# Side-chain substitutions in a minibinder for glucose 1-dehydrogenase

The starting design is a 63-residue minibinder that lays three helices and a C-terminal tail against a bacterial glucose 1-dehydrogenase. None of these binders has been made or assayed; all structures and binding effects are computed.

Target: MRLQGKVAIVTGGSSGIGRASAERFAREGARVVVADFDRERGQQVADAIRQSGGTAIFVPVDVSDSTQVAQLVEMTLETYGGIDILVNNAGVLLFGNALDTSEQDWNRVIAINLTGTFLVSKAVLPHMIARGGGSIINVSSSTGAHDAGPNTVAYVTSKGGVTLLTRAMAIDHARHNVRVNAVAPGPTDTPMLRDALSAEQLAAFAATFPMGRLGRPEELANAILFLASDEASFVTGAILAVDGGQTAQV

Starting design: SETLLPAALRLLRAALERGEQGDKGAGIYAENLMFFVPNHPDDPEVGKILKEMADKHVIVRVG

Predicted complex (target, then binder):
Amino acid sequence: MRLQGKVAIVTGGSSGIGRASAERFAREGARVVVADFDRERGQQVADAIRQSGGTAIFVPVDVSDSTQVAQLVEMTLETYGGIDILVNNAGVLLFGNALDTSEQDWNRVIAINLTGTFLVSKAVLPHMIARGGGSIINVSSSTGAHDAGPNTVAYVTSKGGVTLLTRAMAIDHARHNVRVNAVAPGPTDTPMLRDALSAEQLAAFAATFPMGRLGRPEELANAILFLASDEASFVTGAILAVDGGQTAQV
Amino acid sequence: SETLLPAALRLLRAALERGEQGDKGAGIYAENLMFFVPNHPDDPEVGKILKEMADKHVIVRVG
Repeated sequence: MRLQGKVAIVTGGSSGIGRASAERFAREGARVVVADFDRERGQQVADAIRQSGGTAIFVPVDVSDSTQVAQLVEMTLETYGGIDILVNNAGVLLFGNALDTSEQDWNRVIAINLTGTFLVSKAVLPHMIARGGGSIINVSSSTGAHDAGPNTVAYVTSKGGVTLLTRAMAIDHARHNVRVNAVAPGPTDTPMLRDALSAEQLAAFAATFPMGRLGRPEELANAILFLASDEASFVTGAILAVDGGQTAQV
Repeated sequence: SETLLPAALRLLRAALERGEQGDKGAGIYAENLMFFVPNHPDDPEVGKILKEMADKHVIVRVG
């Protein structure tokens, strides 16, 4: 068990990469906090982990709200006694170019994707330092870390910010034995995608990527697990593309 | 190809509908939308849906 006895917070843990990471961490022996704004789905994930023999609780949180972030850390400490791993996965997407994007919508995307990553990291760092170290994994994006695309100006900017925030925190906290890394996910196979596309359409979409297929949420969770584990003890400040080669082309 | 455009439109409409319903916890992977949808920036129907999403302040949960 690669995370035996570790305490892990996963933001955005109710779905997708966050859920896959929370479930995998629990199977590897971690005590998990599923942190999410969605109370129903978040509780369902925590319950499913416990039904499978893992250890998890759900804590509701809007990561852009520093009071709620403080409550998340308090509950984690009360339940598990410390914090070893943080996965900053909560985020939102907004479509629009600079002319289409209102200041209000821009600010909301920045507040969740970038400020929220900062706030949760800031709140956990003292406790990681007090325990003699920790691992923070930020979920950036292939578009924002290595690439950009049209009609996503707020999202791409926010994820570019997360990429540099990762490097900055890694430098500042290396002497505290706190490692800070990011994953940059590429296109991923999802139930929404499969519900919207025929098998032929999905195959045609997948064929446009270097590996001829989409990634799976579990494959992103595997990369996050490596970075969270002591096997990555000399890895800090890394921005790891997990995109099947998509951004190696740029 | 032309087979990808109808799929992009269906994904965009699904994202718009979930955003209009205030479904902040829907497990929509934005990564797919970003690779799939913006590949057709000049299509009039794609442009119409993106404008509607912007006008309605539709924000989609990711991760």

The binder's first helix lies along target residues Leu193 to Phe205. Its second sets Met34 against target Tyr155 and Phe35 against target Pro187 and Phe205, while its third covers target Phe95. The tail forms backbone hydrogen bonds with target Leu93, Gly91, Ile17 and Gly18.

Trial 1. On the matter of F35R with H57I, predicted binding suffers. Binder Phe35 occupies a largely nonpolar site that includes target Phe209, and binder His57 hydrogen-bonds to target Asp105. Burying a charge or losing that bond could be costly, but the variant cannot be placed reliably. The starting design remains the current lead.

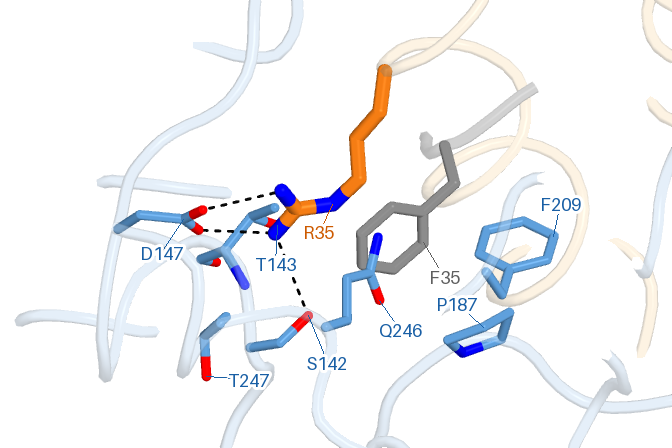
F35R is shown near target Pro187, Phe209 and Gln246, with the old side chain gray, the new one orange and target residues blue. Here and below, any dashes link polar atoms that lie close in one sampled model; only those that persist from model to model count as bonds in the text.

Trial 2. A7V is predicted to leave the binder about as potent as the current lead. Ala7, in the first helix, rests against target Leu197 and Gln201. Valine adds branched bulk, but its position is uncertain, and alanine stays.

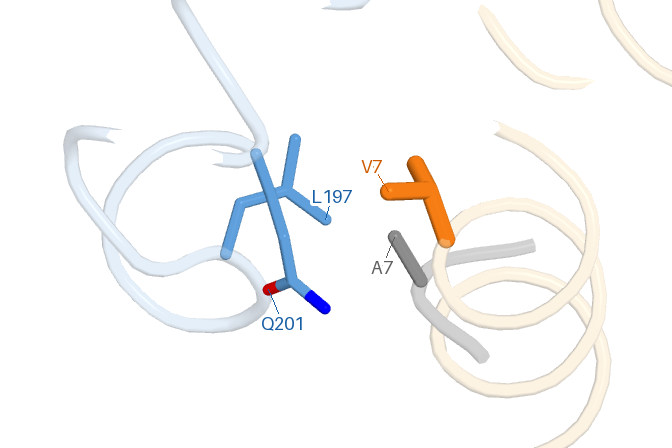
A7V is shown with target Leu197 and Gln201.

Trial 3. Relative to the current lead, L4F is expected to bind about the same. The ring keeps the contacts of binder Leu4 with target Ala204 and Phe205 and also reaches target Thr208. The extra reach brings no evident benefit and is not kept.

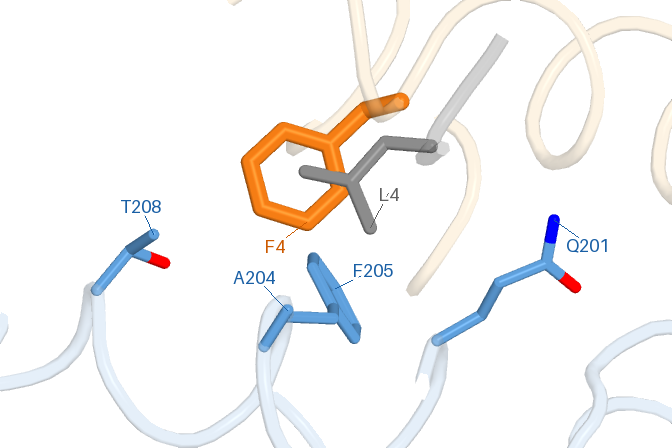
L4F is shown with target Ala204, Phe205 and Thr208.

Trial 4. The expected effect of N32Q on affinity is negligible. In the second helix, either amide hydrogen-bonds to the backbone of target Thr188, and the longer glutamine also touches target Leu193. The two appear to do much the same job, and asparagine stays.

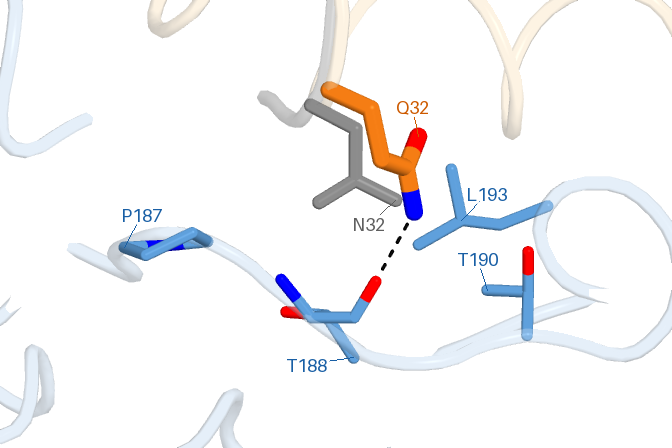
N32Q is shown with target Thr188 and Leu193.

Trial 5. In this binder, combining P6F, G25N, N32Q and I59F does not appreciably alter predicted binding. Binder Pro6 and Gly25 only graze the target, whereas Ile59 in the tail lies against target Val92 and Arg108. No dependable model shows where the replacements sit, and none is adopted.

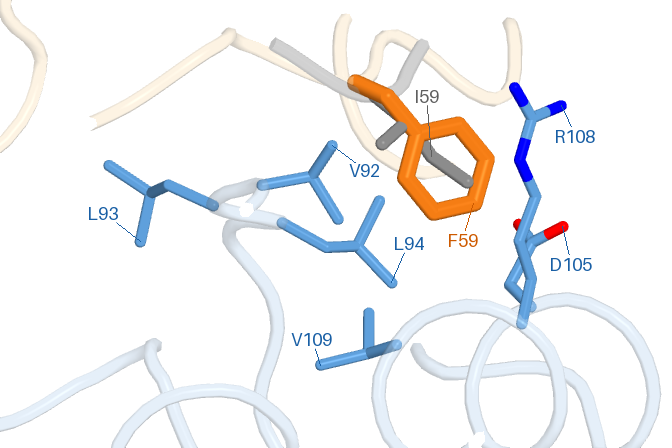
I59F is shown with target Val92, Leu94 and Arg108.

Trial 6. Variant F36L behaves computationally as an improved binder and becomes the current lead. Both side chains meet target Phe205 from the second helix. Elsewhere, binder Arg18, Asn32 and Arg61 gain contacts with target Met192, Leu193 and Phe37, respectively, so the smaller leucine may let the binder settle more closely.

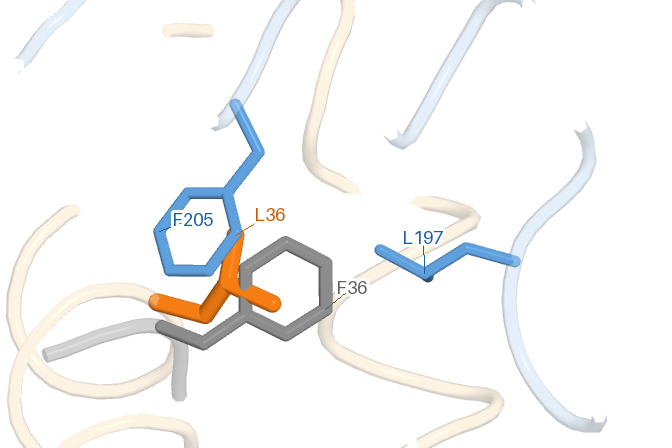
F36L is shown with target Leu197 and Phe205.

Trial 7. With G25Y and R61F together, modelled binding suffers, and both are dropped. Phenylalanine cannot keep the salt bridge between binder Arg61 and target Asp36, and tyrosine adds bulk where binder Gly25 skims target Arg41. Either could be responsible, since the variant's placement is unresolved.

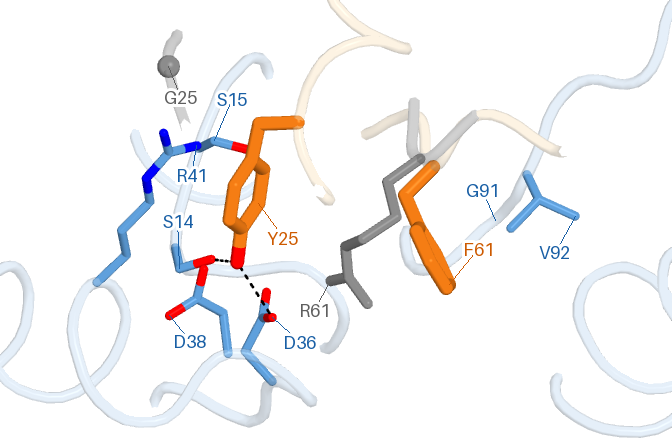
R61F and G25Y are shown with target Asp36, Asp38 and Arg41.

Trial 8. V60F is predicted to render the binder far more potent at binding the target. This tail position keeps its backbone hydrogen bond to target Leu93, and the new ring lies against target Leu93 and Phe95. Covering that hydrophobic patch plausibly drives the gain, although other contacts shift too, including a new salt bridge from binder Lys24 to target Asp38. The variant becomes the current lead.

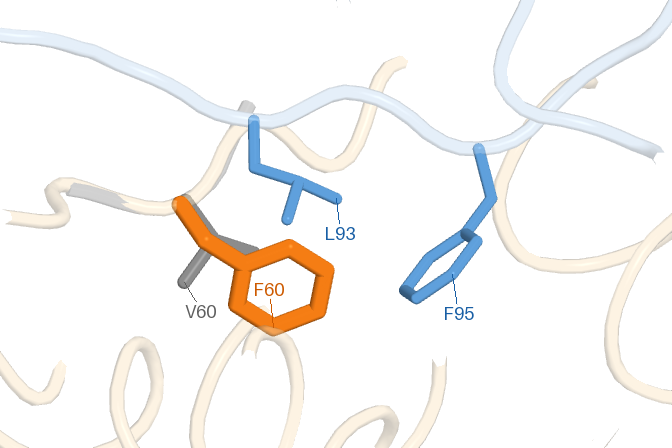
V60F is shown with target Leu93 and Phe95.

Trial 9. Relative to the current lead, G25D is expected to bind about the same. Where glycine hardly meets the target, aspartate forms a salt bridge with target Arg41 and touches target Met192. The charge pairing may only repay the cost of displacing water, and the lead is unchanged.

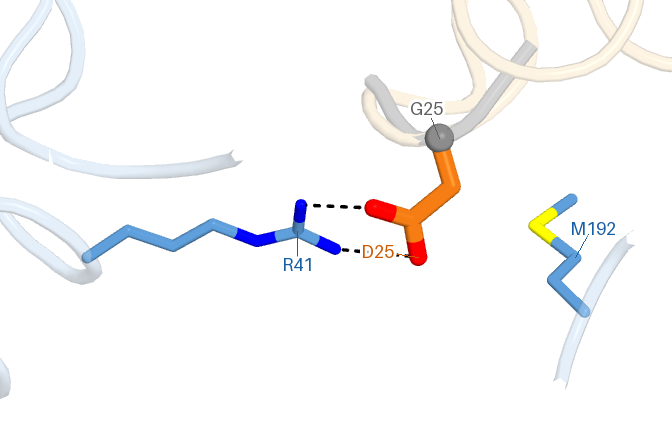
G25D is shown with target Arg41 and Met192.

Trial 10. The computed effect of K24T, I28D, F60Y and V62I on affinity is detrimental. Binder Thr24 loses the salt bridge to target Asp38, and Asp28 puts a charge against target Thr190 in place of a hydrocarbon. Both tail residues keep their backbone bonds, with Ile62 trading target Leu93 for Gly91 and Tyr155. The loss cannot be assigned to any one substitution, and all are dropped.

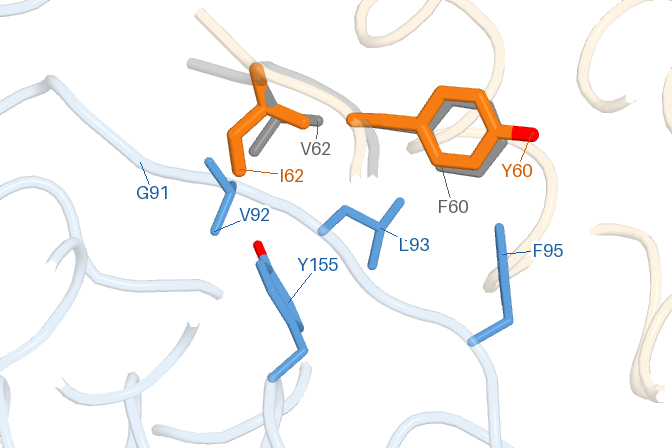
V62I and F60Y are shown with target Val92, Leu93, Phe95 and Tyr155.

Trial 11. In this binder, L50G with I59L greatly reduces predicted binding. Leu50, in the third helix, covers target Phe95 and Asn151, whereas glycine scarcely reaches Phe95 and tends to destabilize helices. Binder Leu59 retains target Val92 and Arg108 and adds Leu94. Glycine is thus the likelier cause, though it is not tested alone, and neither change is kept.

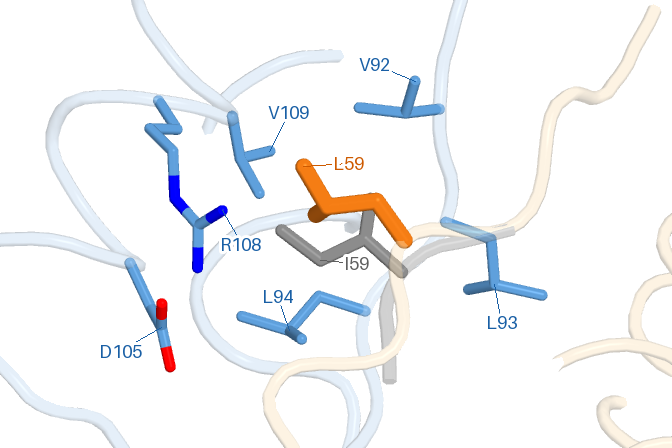
I59L is shown with target Val92, Leu94 and Arg108.

Trial 12. The variant carrying G25D, N39F, G47R and V58I behaves as an improved binder in the model and becomes the current lead. Two previously idle binder positions now engage: Phe39 meets target Thr208, while Arg47 forms a salt bridge with target Asp100 and a hydrogen bond with target Asn151. Binder Ile58 remains peripheral, and Asp25 again pairs with target Arg41. Since G25D alone is neutral, the gain probably needs at least one of the others.

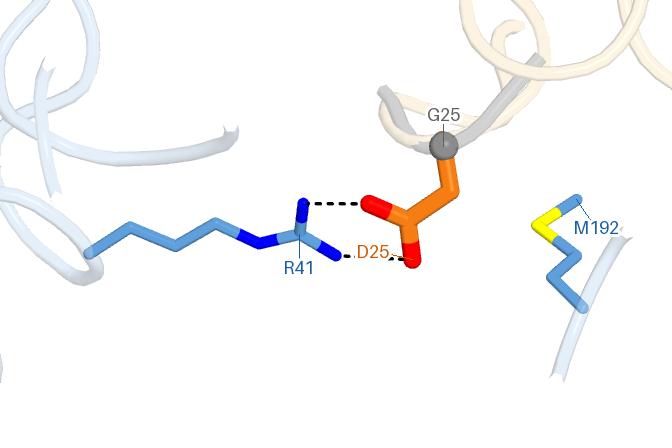
G25D is shown beside target Arg41 and Met192.

Trial 13. On the matter of A14L, predicted binding is essentially unaffected. Leucine reaches from the first helix to target Ala196, where alanine has no steady contact, but binder Arg18 and Ile59 lose contacts elsewhere. These changes may cancel, and alanine stays.

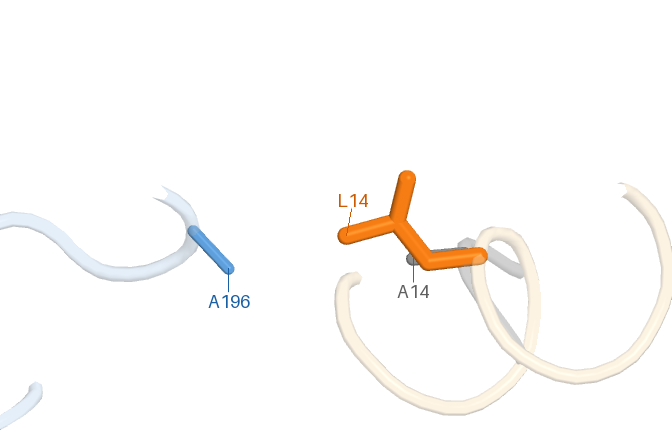
A14L is shown with target Ala196.

Trial 14. P6Q is expected to leave the binder about as potent as the current lead. Proline and glutamine both merely brush target Gln201, which suggests that this first-helix position contributes little. The lead is unchanged.

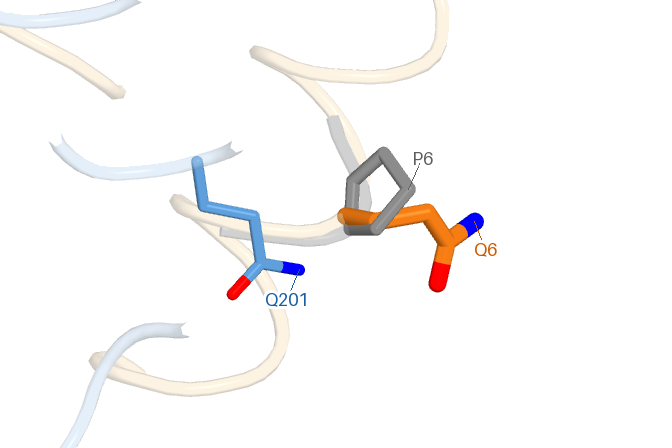
P6Q is shown with target Gln201.

Trial 15. Relative to the current lead, R10Y with N32V is predicted to bind about the same. Binder Tyr10 replaces a hydrogen bond to the backbone of target Ala196 with packing against that residue. Binder Val32 touches target Leu193 and Phe205, as Asn32 does in this lead. These look like even exchanges, and neither is kept.

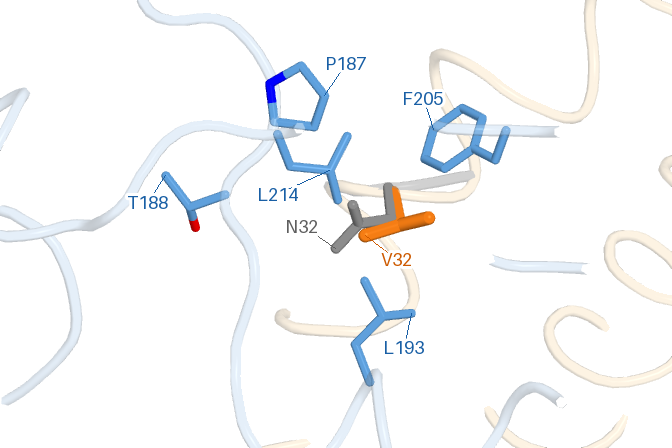
N32V is shown with target Leu193 and Phe205.

Trial 16. The predicted effect of P6Q with L33A on affinity is beneficial, and both enter the current lead. Alanine gives up most of the contact between binder Leu33 and target Phe95, while binder Leu12 regains contact with that ring. Binder Gln6 still only brushes the target and is neutral alone, which points to L33A or the pairing. A smaller residue in the second helix may ease crowding around target Phe95.

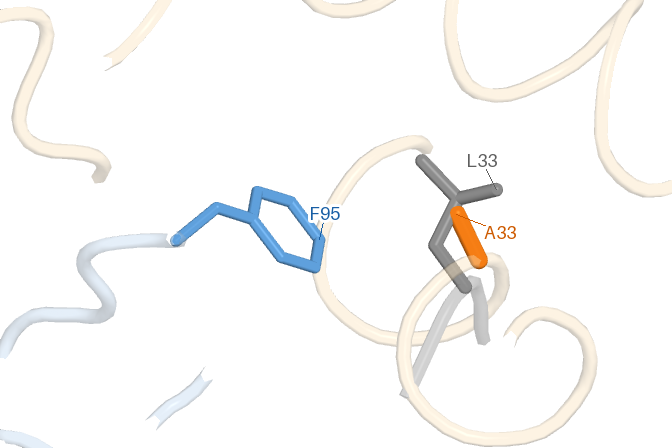
L33A is shown with target Phe95.

Trial 17. In this binder, combining D25A, Y29W, F35S and R47M reduces modelled binding, and the set is dropped. Binder Ser35 keeps target Phe205 but loses Gly186, Pro187 and Gln246. The salt bridges to target Arg41 and Asp100 disappear, and a new hydrogen bond from binder Trp29 to the backbone of target Met192 apparently fails to compensate. The individual costs cannot be separated.

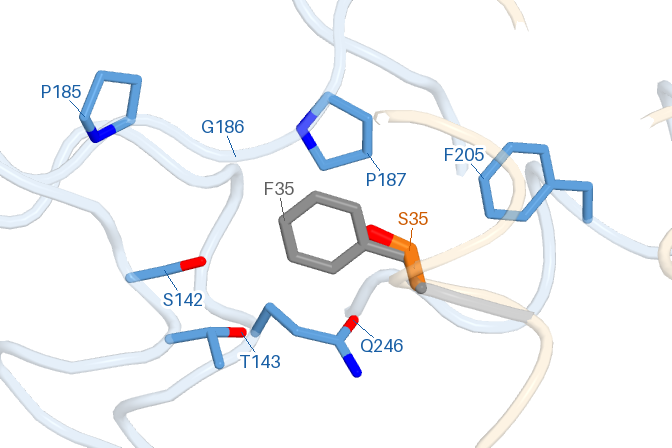
F35S is shown with target Gly186, Pro187, Phe205 and Gln246.

The best design is that of trial 16, carrying P6Q, G25D, L33A, F36L, N39F, G47R, V58I and V60F. It is predicted to bind far better than the starting design, and its interface is modelled with confidence.

Final design: SETLLQAALRLLRAALERGEQGDKDAGIYAENAMFLVPFHPDDPEVRKILKEMADKHIIFRVG

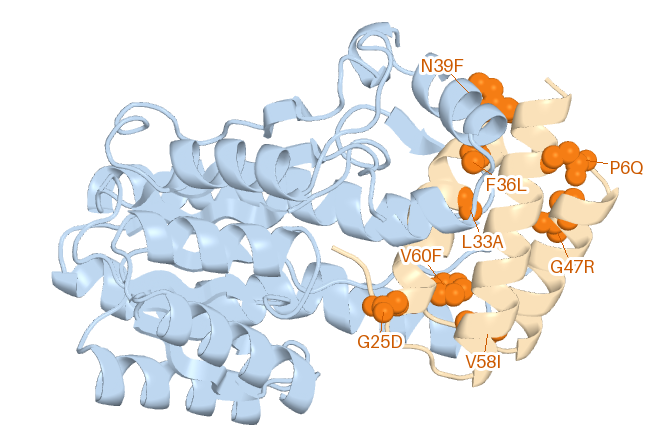
The final complex is shown with the target pale blue, the binder pale orange and the substituted side chains as orange spheres.

The predictions favor well-fitted hydrophobic cover over target Leu93 and Phe95, with phenylalanine at binder position 60, leucine at 50 and probably a small residue at 33. Against target Phe205, they prefer leucine to phenylalanine at binder position 36. The favored design also keeps the tail's backbone bonds to target Gly91 and Leu93.

Evidence from combined substitutions is less direct, but it supports an aromatic ring at binder position 35 and arginines at 47 and 61, facing target Asp100 and Asp36. Binder Lys24, Ile28 and Phe39 may help as well. Extra bulk at binder positions 4, 7 and 14 brings no predicted gain. The changes to avoid are those seen in variants predicted to bind worse: glycine at 50, a charged or small polar residue at 35, and loss of the positive side chains that face the target's aspartates.